The target is a DUF1934 domain-containing protein from Shimazuella, and the sequence used here may be just one domain of it. Its binding site spans a set of strands rich in hydrophobic and aromatic side chains, bordered by loops and polar residues.

Target sequence: MLKTLYIKSTIHAVDGDHPEVIEQQFDAEFLQIEDEIQILYQEGEGEQISTVRIFSYENKMIILRNGPIRYQQTYVTGEPTLCKMELPGGQIEVVVKTHSYFRTSESISCQFTLEESNQMKLGDYQLELEWKL

The starting design is a 78-residue minibinder: MSLEEISGIVILIMRASSKEEAENILKSVLEEMSIEEALKVLDYMENLLKQLAPFLPPNSPDVLKIVKKLKEEYRKKQ

Here is the predicted structure of the unmutated complex.
């Protein structure tokens, strides 16, 4: 089922004076099977298009990106997860420490910290997804 | 410049110790190419950074701002 997906990302960088807010909107395909909600959309243009698939469960979320950047990012409250982001010519590794994850019938909210090399905090993040017909 | 080289520069400037260092690195790379080529490189970097910034290391938003700024400056040189 096609719906409008709104994504709001709030980023509090360790060295930043002010939070950065990124707001995006996509036409996304939604599929729900029992507890699982899948959200599928495309981002970018031309040769740089990525396919993004989100798997949302009651207690966790997984975001898969496939395109010029490839990664799988897993959000499980209280469980650190490793994210390897692959780019042409290199990769970036971060640890995702999820502090809260909450889902309603029309929204997802996730708060997490990213760390490099297990010890260096990169920032605090608030990810908010909201969808409408 | 290849996509691998462009992506490597993006990683390098995201890991720079300051905004000033990141900008200086990028400027030095762009000075070695024509204005037309520089604009293509900046276009690719902008798209890559837009896809990275919502889920990524904290320098990504600052680097995206630098790339957008330089892209505008180079457009004025055409």
């Amino acid at each position: 089922m096609l719906k409008t997906l709104y994504i709001k990302s709030t980023i509090h960088a360790v060295d930043g004076d002010h939070p950065e807010v990124i707001e995006q909107q996509f036409d996304a395909e939604f599929l729900q099977i029992e507890d699982e909600i899948q959200i599928l959309y495309q981002e970018g243009e031309g040769e740089q298009i990525s396919t993004v698939r989100i798997f949302s469960y009651e207690n966790k979320m997984i975001i898969l990106r496939n395109g010029p950047i490839r990664y799988q990012q897993t959000y499980v409250t209280g469980e650190p997860t490793l994210c390897k982001m692959e780019l042409p010519g290199g990769q970036i590794e971060v640890v995702v420490k999820t502090h809260s994850y909450f889902r309603t019938s029309e929204s997802i909210s996730c708060q997490f910290t990213l760390e490099e090399s297990n010890q260096m905090k990169l920032g605090d993040y608030q990810l908010e997804l909201e969808w409408k017909l | 410049m290849s996509l691998e080289e462009i992506s490597g520069i993006v990683i390098l400037i995201m890991r720079a110790s300051s905004k000033e260092e990141a900008e200086n690195i990028l400027k030095s790379v762009l000075e070695e190419m024509s204005i037309e080529e520089a604009l293509k490189v900046l276009d690719y970097m902008e798209n890559l950074l837009k896809q990275l910034a919502p889920f990524l290391p904290p320098n990504s938003p600052d680097v995206l701002k630098i790339v957008k700024k330089l892209k505008e400056e180079y457009r004025k040189k055409q």

All the structures and outcomes that follow are model predictions, and none is an experimental result.

At the start, the binder's helix 1 lies against the target's Pro88, Gly90 and Ile92, and helix 3 against its Gln48 and Ile69. The following loop reaches the target's strands, and helix 4 meets its Glu20. Each mutant is made from, and compared with, the best design so far, called the template.

What happens if we change glutamate 4 to asparagine and glutamine 51 to threonine? The mutant is predicted to bind more weakly. In the template, Glu4 rests on the target's Pro88 and Gly89, while Gln51 hydrogen-bonds to its Ser50 and Gln48 backbone. Shorter side chains may not reach these partners, but the mutant has no reliable pose to check.

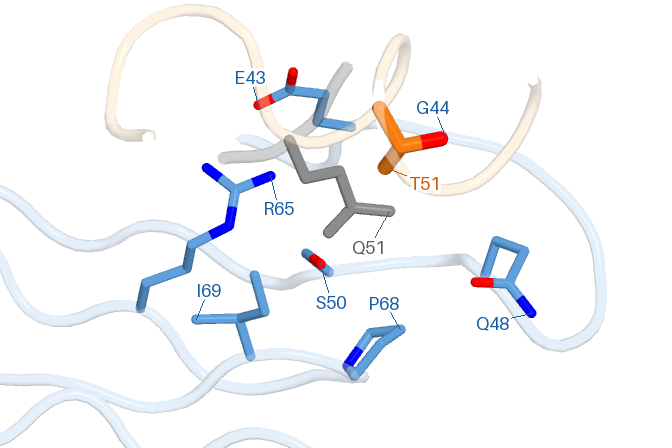
Glutamine 51 to threonine near the target's Glu43, Gln48 and Ser50, with the old side chain gray, the new one orange and target residues blue. Only one of the repeated predictions is pictured each time, with dashes for its possible hydrogen bonds; a bond that most other predictions lack is treated as absent in the text.

What about proline 54 to threonine and leucine 56 to threonine, both in the loop? Predicted affinity is higher, and this mutant becomes the template. Thr54 grazes the target's Ser9 and Gln24, as proline did, and now also Tyr125 and Leu127. Thr56 stays on the target's Met85, but the backbone hydrogen bond to Tyr125 disappears, as does the salt bridge from the binder's Arg15 to Glu116. These contacts hardly explain the gain; removing a proline may let the loop settle better.

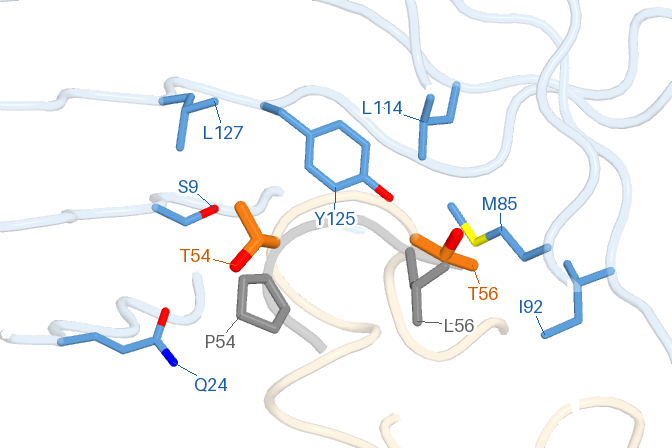
Proline 54 to threonine and leucine 56 to threonine, with the target's Ser9, Gln24, Met85 and Tyr125.

Suppose we change phenylalanine 55 to leucine in the loop and leucine 64 to phenylalanine in helix 4? The calculation disfavors the pair. The binder's Phe55 packs against the target's Ile63, Tyr71 and Leu127, whereas leucine only brushes Gln73. Position 64 has no stable contact either way, so losing the ring at 55 is the likelier cause, even though the Arg15 salt bridge returns.

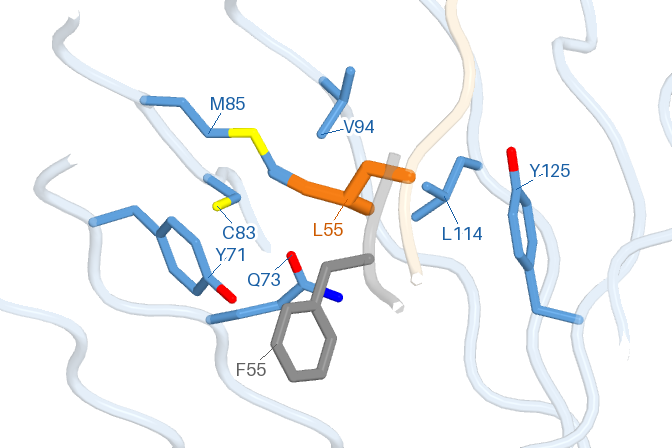
Phenylalanine 55 to leucine, with the target's Tyr71, Gln73 and Met85.

How does the loop respond to phenylalanine 55 to serine with proline 57 to glutamine? These substitutions are predicted to impair binding. The template's Pro57 only skims the target's Leu114 and Tyr125, but Phe55 supplies hydrophobic packing that a small, polar serine is unlikely to replace. That reading is tentative, since the mutant cannot be placed with confidence.

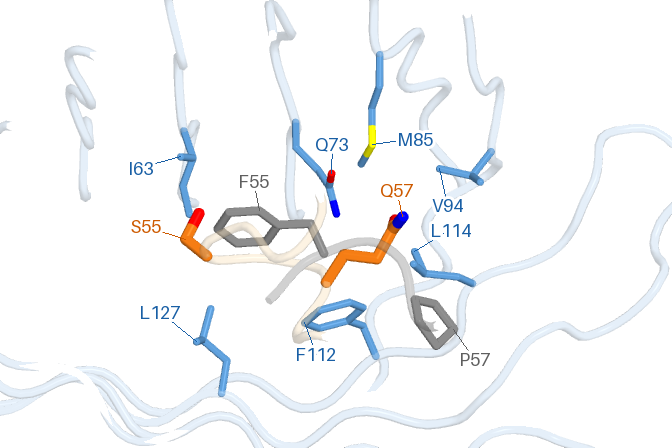
Phenylalanine 55 to serine and proline 57 to glutamine, laid onto the template's pose near the target's Ile63, Leu114 and Leu127.

What follows from asparagine 47 to histidine and threonine 54 to isoleucine? Predicted affinity is lower. In the template, Asn47 lies against the target's Gln48 and Thr54 sits near its Ser9 and Gln24. Isoleucine offers those polar neighbors no hydroxyl, but with an uncertain pose we cannot assign the loss.

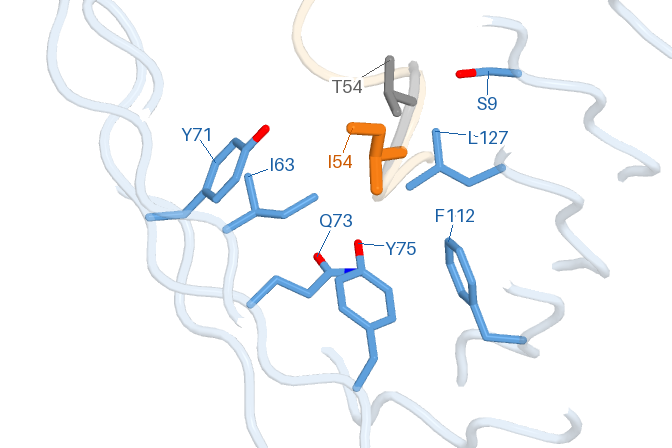
Threonine 54 to isoleucine, with the target's Ser9, Tyr71, Gln73 and Leu127.

What do methionine 14 to valine, tyrosine 44 to glutamate and proline 57 to methionine do together? The mutant is predicted to bind much more tightly and becomes the template. Where proline made only glancing contact, Met57 packs on the target's Met85 and Ile92 and forms a backbone hydrogen bond to Tyr125. Unlike proline, methionine has a backbone NH to donate, and its flexible side chain suits a hydrophobic surface.

Meanwhile, the binder's Val14 eases off the target's Ile92, Arg15 packs there and regains its salt bridge, and Ala53 gains a backbone hydrogen bond to Tyr125. Glu44 contacts the target's Gln48, as tyrosine did. Position 57 offers a plausible explanation, but no mutant isolates it.

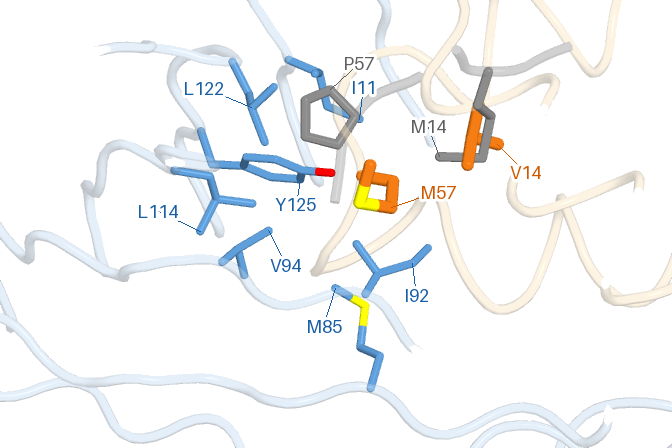
Proline 57 to methionine and methionine 14 to valine, with the target's Met85, Ile92 and Tyr125.

Within helix 3, what comes of glutamate 44 to glutamine and leucine 52 to phenylalanine? The pair is predicted to impair binding. Position 44 stays on the target's Gln48, and Phe52 extends leucine's contact with Ile69 to Met85, Leu87 and Ile92. However, the binder's Gln51 leaves the target's Glu43, and Ala53 loses its bond to Tyr125. The larger ring may gain packing by displacing its neighbors.

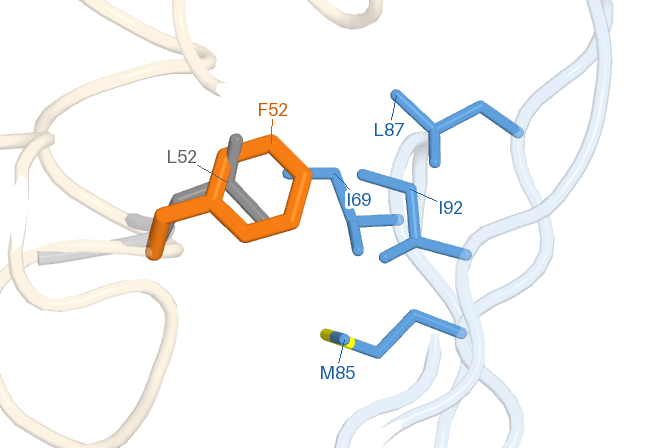
Leucine 52 to phenylalanine, with the target's Ile69, Met85, Leu87 and Ile92.

And methionine 33 to leucine with leucine 48 to phenylalanine? Predicted affinity is about the same, so the template stays. Position 33 has no lasting target contact. Phe48 keeps the target's Ile69 and trades Pro68 for Gln48, Leu87 and Pro88, while the binder's Leu3 loses Pro88. The exchanges may simply cancel.

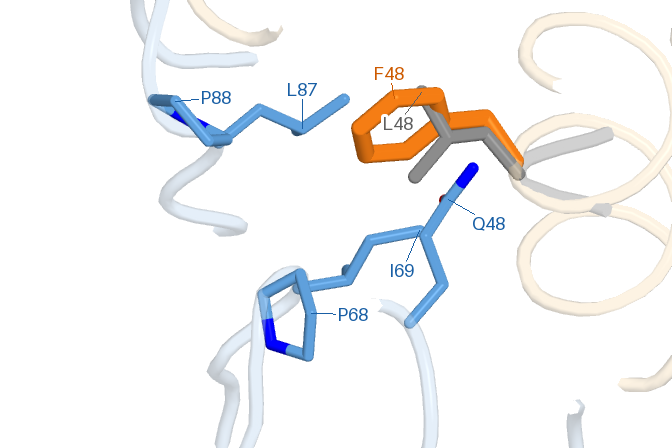
Leucine 48 to phenylalanine, with the target's Gln48, Pro68, Ile69, Leu87 and Pro88.

What if leucine 48 to phenylalanine comes with isoleucine 13 to methionine and lysine 50 to threonine? The calculation strongly disfavors this mutant. Phe48 again touches the target's Ile69 and Pro88, but helix 1 rearranges its contacts, with the binder's Ser7 losing Leu87 and its Ile11 losing Gly90. Position 13 makes no stable contact, and position 50 only grazes the target's Glu43, plus Gln24 as threonine. Since Phe48 was just tolerated, suspicion falls on its companions, perhaps the loss of lysine's charge near a glutamate.

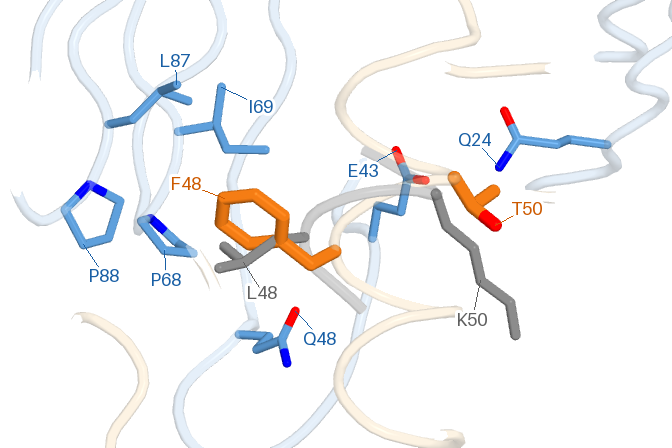
Leucine 48 to phenylalanine and lysine 50 to threonine, with the target's Gln24, Glu43, Ile69 and Pro88.

Where do glutamate 44 to threonine in helix 3 and serine 60 to alanine in helix 4 lead? They are predicted to improve binding, and we carry both into the template. Thr44 rests on the target's Gln48 just as glutamate did, and position 60 has no stable contact before or after. The contacts leave this gain unexplained.

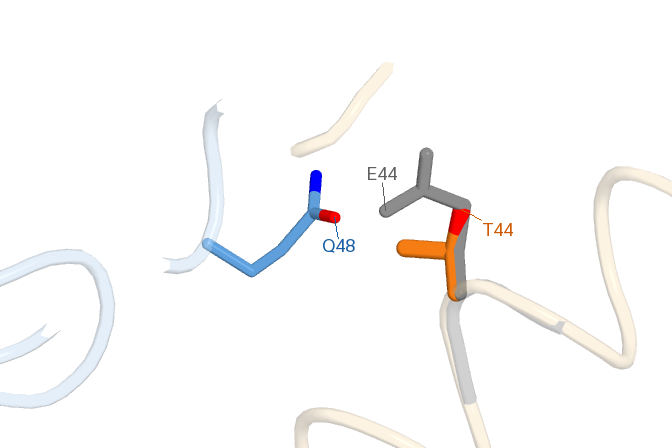
Glutamate 44 to threonine beside the target's Gln48.

What is the effect of arginine 15 to valine, phenylalanine 55 to leucine and proline 58 to lysine? Predicted affinity is far lower. Val15 loses arginine's contact with the target's Ile92. Leu55 gives up Ile7, Ile63, Leu127 and a backbone hydrogen bond to Gln73, keeping only glancing contacts. Pro58 nestled among the target's Ala13, Leu114, Leu122, Gly123 and Tyr125, of which lysine retains only Leu122. The loop seems to lose its hydrophobic anchors, although we cannot separate the substitutions.

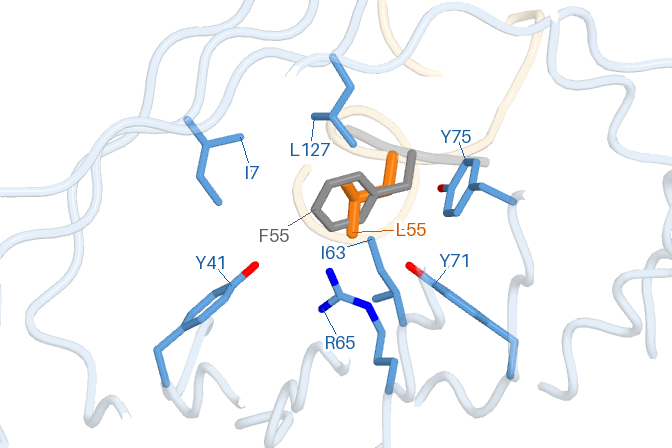
Phenylalanine 55 to leucine, with the target's Ile7, Ile63, Tyr71 and Leu127.

How do valine 14 to methionine, threonine 54 to glycine and methionine 57 to phenylalanine fare? This mutant is predicted to bind more weakly. Position 14 still just brushes the target's Ile92. Gly54 keeps the backbone hydrogen bond to the target's Ser9 but loses threonine's bond to Gln24, and Phe57 swaps Met85 for Val94 and Leu122. The binder's Ala53 and Thr56 both lose their backbone bonds to Tyr125, suggesting that a floppier glycine or a bulkier ring unsettles the loop.

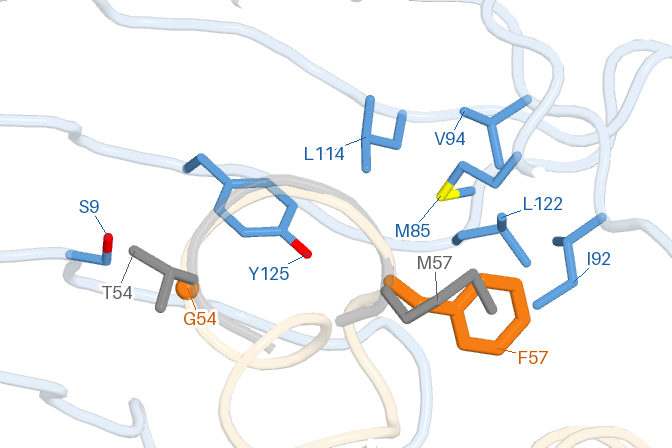
Methionine 57 to phenylalanine and threonine 54 to glycine, with the target's Ser9, Met85, Val94 and Tyr125.

Near the binder's ends, what do serine 2 to threonine and lysine 77 to methionine do? Predicted affinity is essentially unchanged, and neither is kept. Both positions lack stable target contacts before and after, which fits the result.

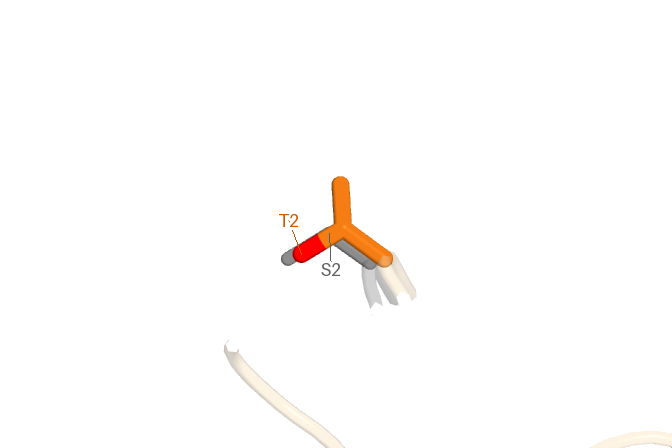
Serine 2 to threonine, with no target residue close enough to draw.

What should we expect from glutamine 51 to valine and proline 61 to leucine? The calculation disfavors them. The binder's Gln51 hydrogen-bonds to the target's Ser50, Arg65 and Gln48 backbone. Valine packs on Arg65 and Ile69 but makes none of those bonds. Leu61 keeps proline's contact with the target's Glu20 and adds its Ile11, so the lost polar network is the more likely cost.

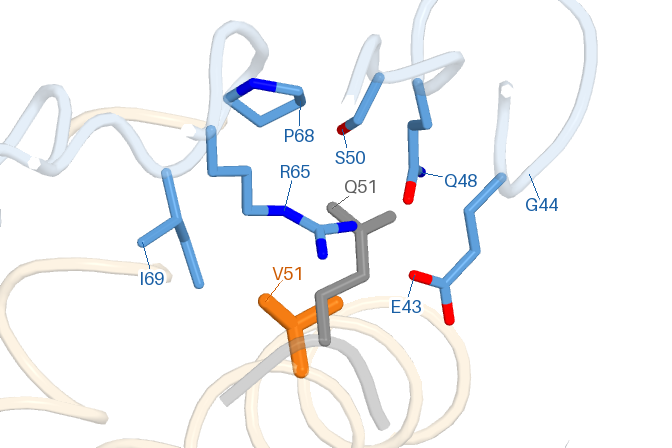
Glutamine 51 to valine, with the target's Glu43, Gln48, Ser50 and Arg65.

How about serine 17 to leucine with phenylalanine 55 to tyrosine? The calculation finds little difference, and the template stands. Leu17 newly grazes the target's Asp15. Tyr55 retains the target's Ile63, Leu127 and Gln73, losing Ile7 but hydrogen-bonding to Tyr41. Tyrosine appears to serve here because it preserves the aromatic ring and has a partner for its hydroxyl.

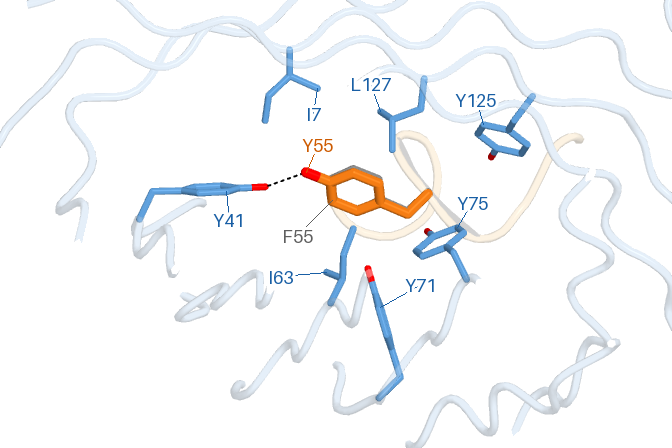
Phenylalanine 55 to tyrosine, with the target's Ile7, Tyr41, Ile63 and Leu127.

And if phenylalanine 55 to tyrosine is joined by lysine 50 to serine and leucine 52 to tyrosine? The mutant is predicted to bind much more weakly. Tyr55 makes the same contacts as in the previous mutant, pointing to the other substitutions. Ser50 on the binder still grazes the target's Glu43, but without a positive charge. Tyr52 adds the target's Leu87 to Ile69, while the binder's Ser7 loses its hydrogen bond to the Gly89 backbone. Both a ring at 52 and removal of Lys50 have accompanied losses before, so either could contribute.

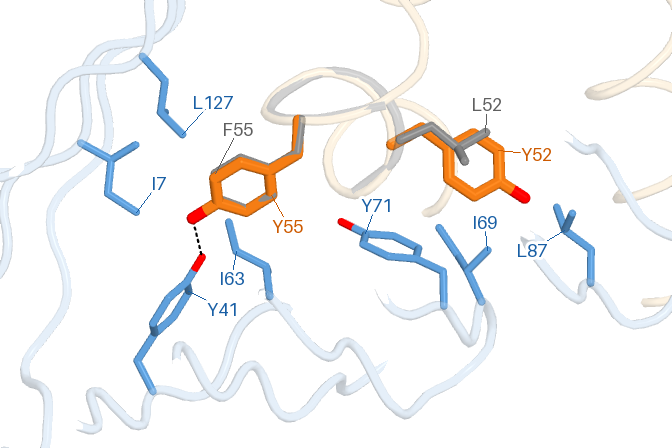
Phenylalanine 55 to tyrosine and leucine 52 to tyrosine, with the target's Tyr41, Ile63, Ile69 and Leu87.

What results from leucine 48 to phenylalanine, alanine 53 to serine and valine 63 to alanine? Predicted affinity stays about level, and none is carried forward. Phe48 adds the target's Pro88 to Pro68 and Ile69. Ser53 keeps the bond to Tyr125, which needs only the backbone, and position 63 has no stable contact. The binder's Gln51 gains Ile69 but loses Glu43 and some hydrogen bonds, perhaps offsetting the new packing.

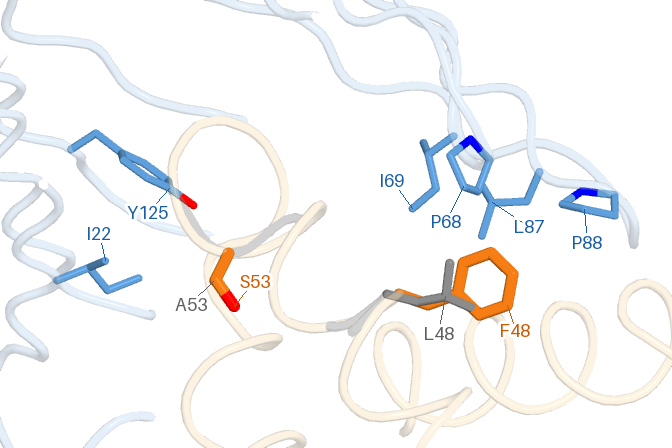
Leucine 48 to phenylalanine and alanine 53 to serine, with the target's Pro68, Ile69, Pro88 and Tyr125.

In helix 1, what happens with valine 14 to leucine and arginine 15 to asparagine? There is no appreciable change in predicted affinity, so the template remains. Leu14 skims the target's Ile92 as valine did, Asn15 loses contact with it, and the binder's Ile11 loses Leu87. Arg15 thus seems dispensable, which suggests that the large loss accompanying Val15 came mainly from the loop substitutions.

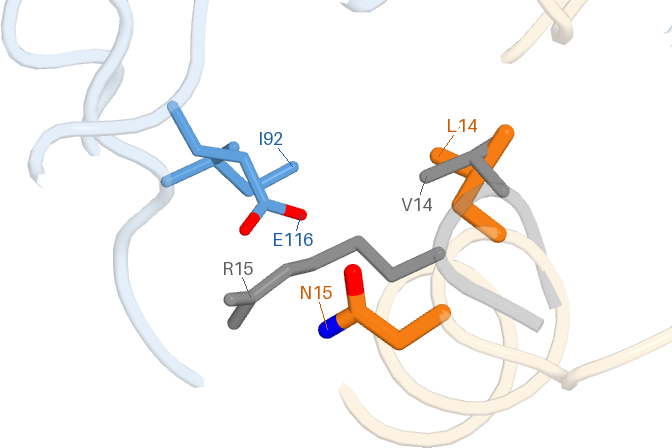
Arginine 15 to asparagine and valine 14 to leucine, with the target's Ile92 and Glu116.

The best design overall is the template carrying Val14, Thr44, Thr54, Thr56, Met57 and Ala60. It is predicted to bind far more tightly than the starting design, and its interface is modelled with confidence.

Final sequence: MSLEEISGIVILIVRASSKEEAENILKSVLEEMSIEEALKVLDTMENLLKQLATFTMPNAPDVLKIVKKLKEEYRKKQ

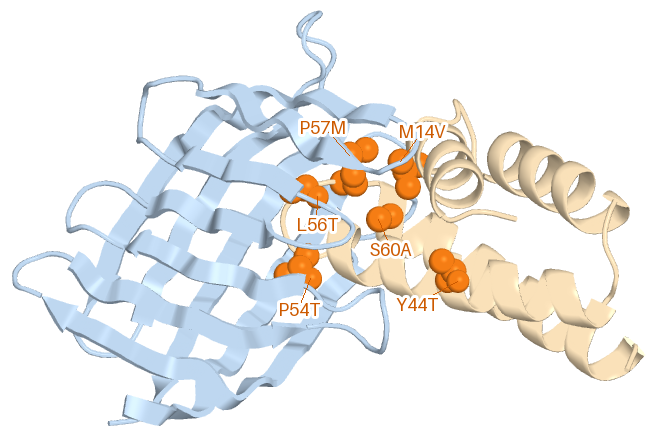
The final complex, with the target pale blue, the binder pale orange and side chains that differ from the start as orange spheres.

So what does this target want from a binder? The predictions favor a loop that combines hydrophobic packing with backbone hydrogen bonds to the target's strands, especially Tyr125. They favor phenylalanine or tyrosine at 55 against the target's Ile63 and Leu127, methionine at 57 against Met85 and Ile92, and proline at 58 beside Leu114 and Leu122. Threonine suits 54, near the target's Gln24, and 56, on its Met85.

In helix 3, they favor glutamine at 51 for the target's polar Gln48, Ser50 and Arg65, with leucine at 52 on Ile69 and leucine or phenylalanine at 48. The binder's Ser7 and Ile11 hold the target's loop around Gly89, and Lys65 pairs with its Glu20, though none of these was varied.

The predictions argue against losing the ring at 55, shortening Gln51, placing an aromatic ring at 52 or removing Lys50. Because substitutions always came in groups, these are inferences, and extra packing seems of little use when it costs neighboring hydrogen bonds.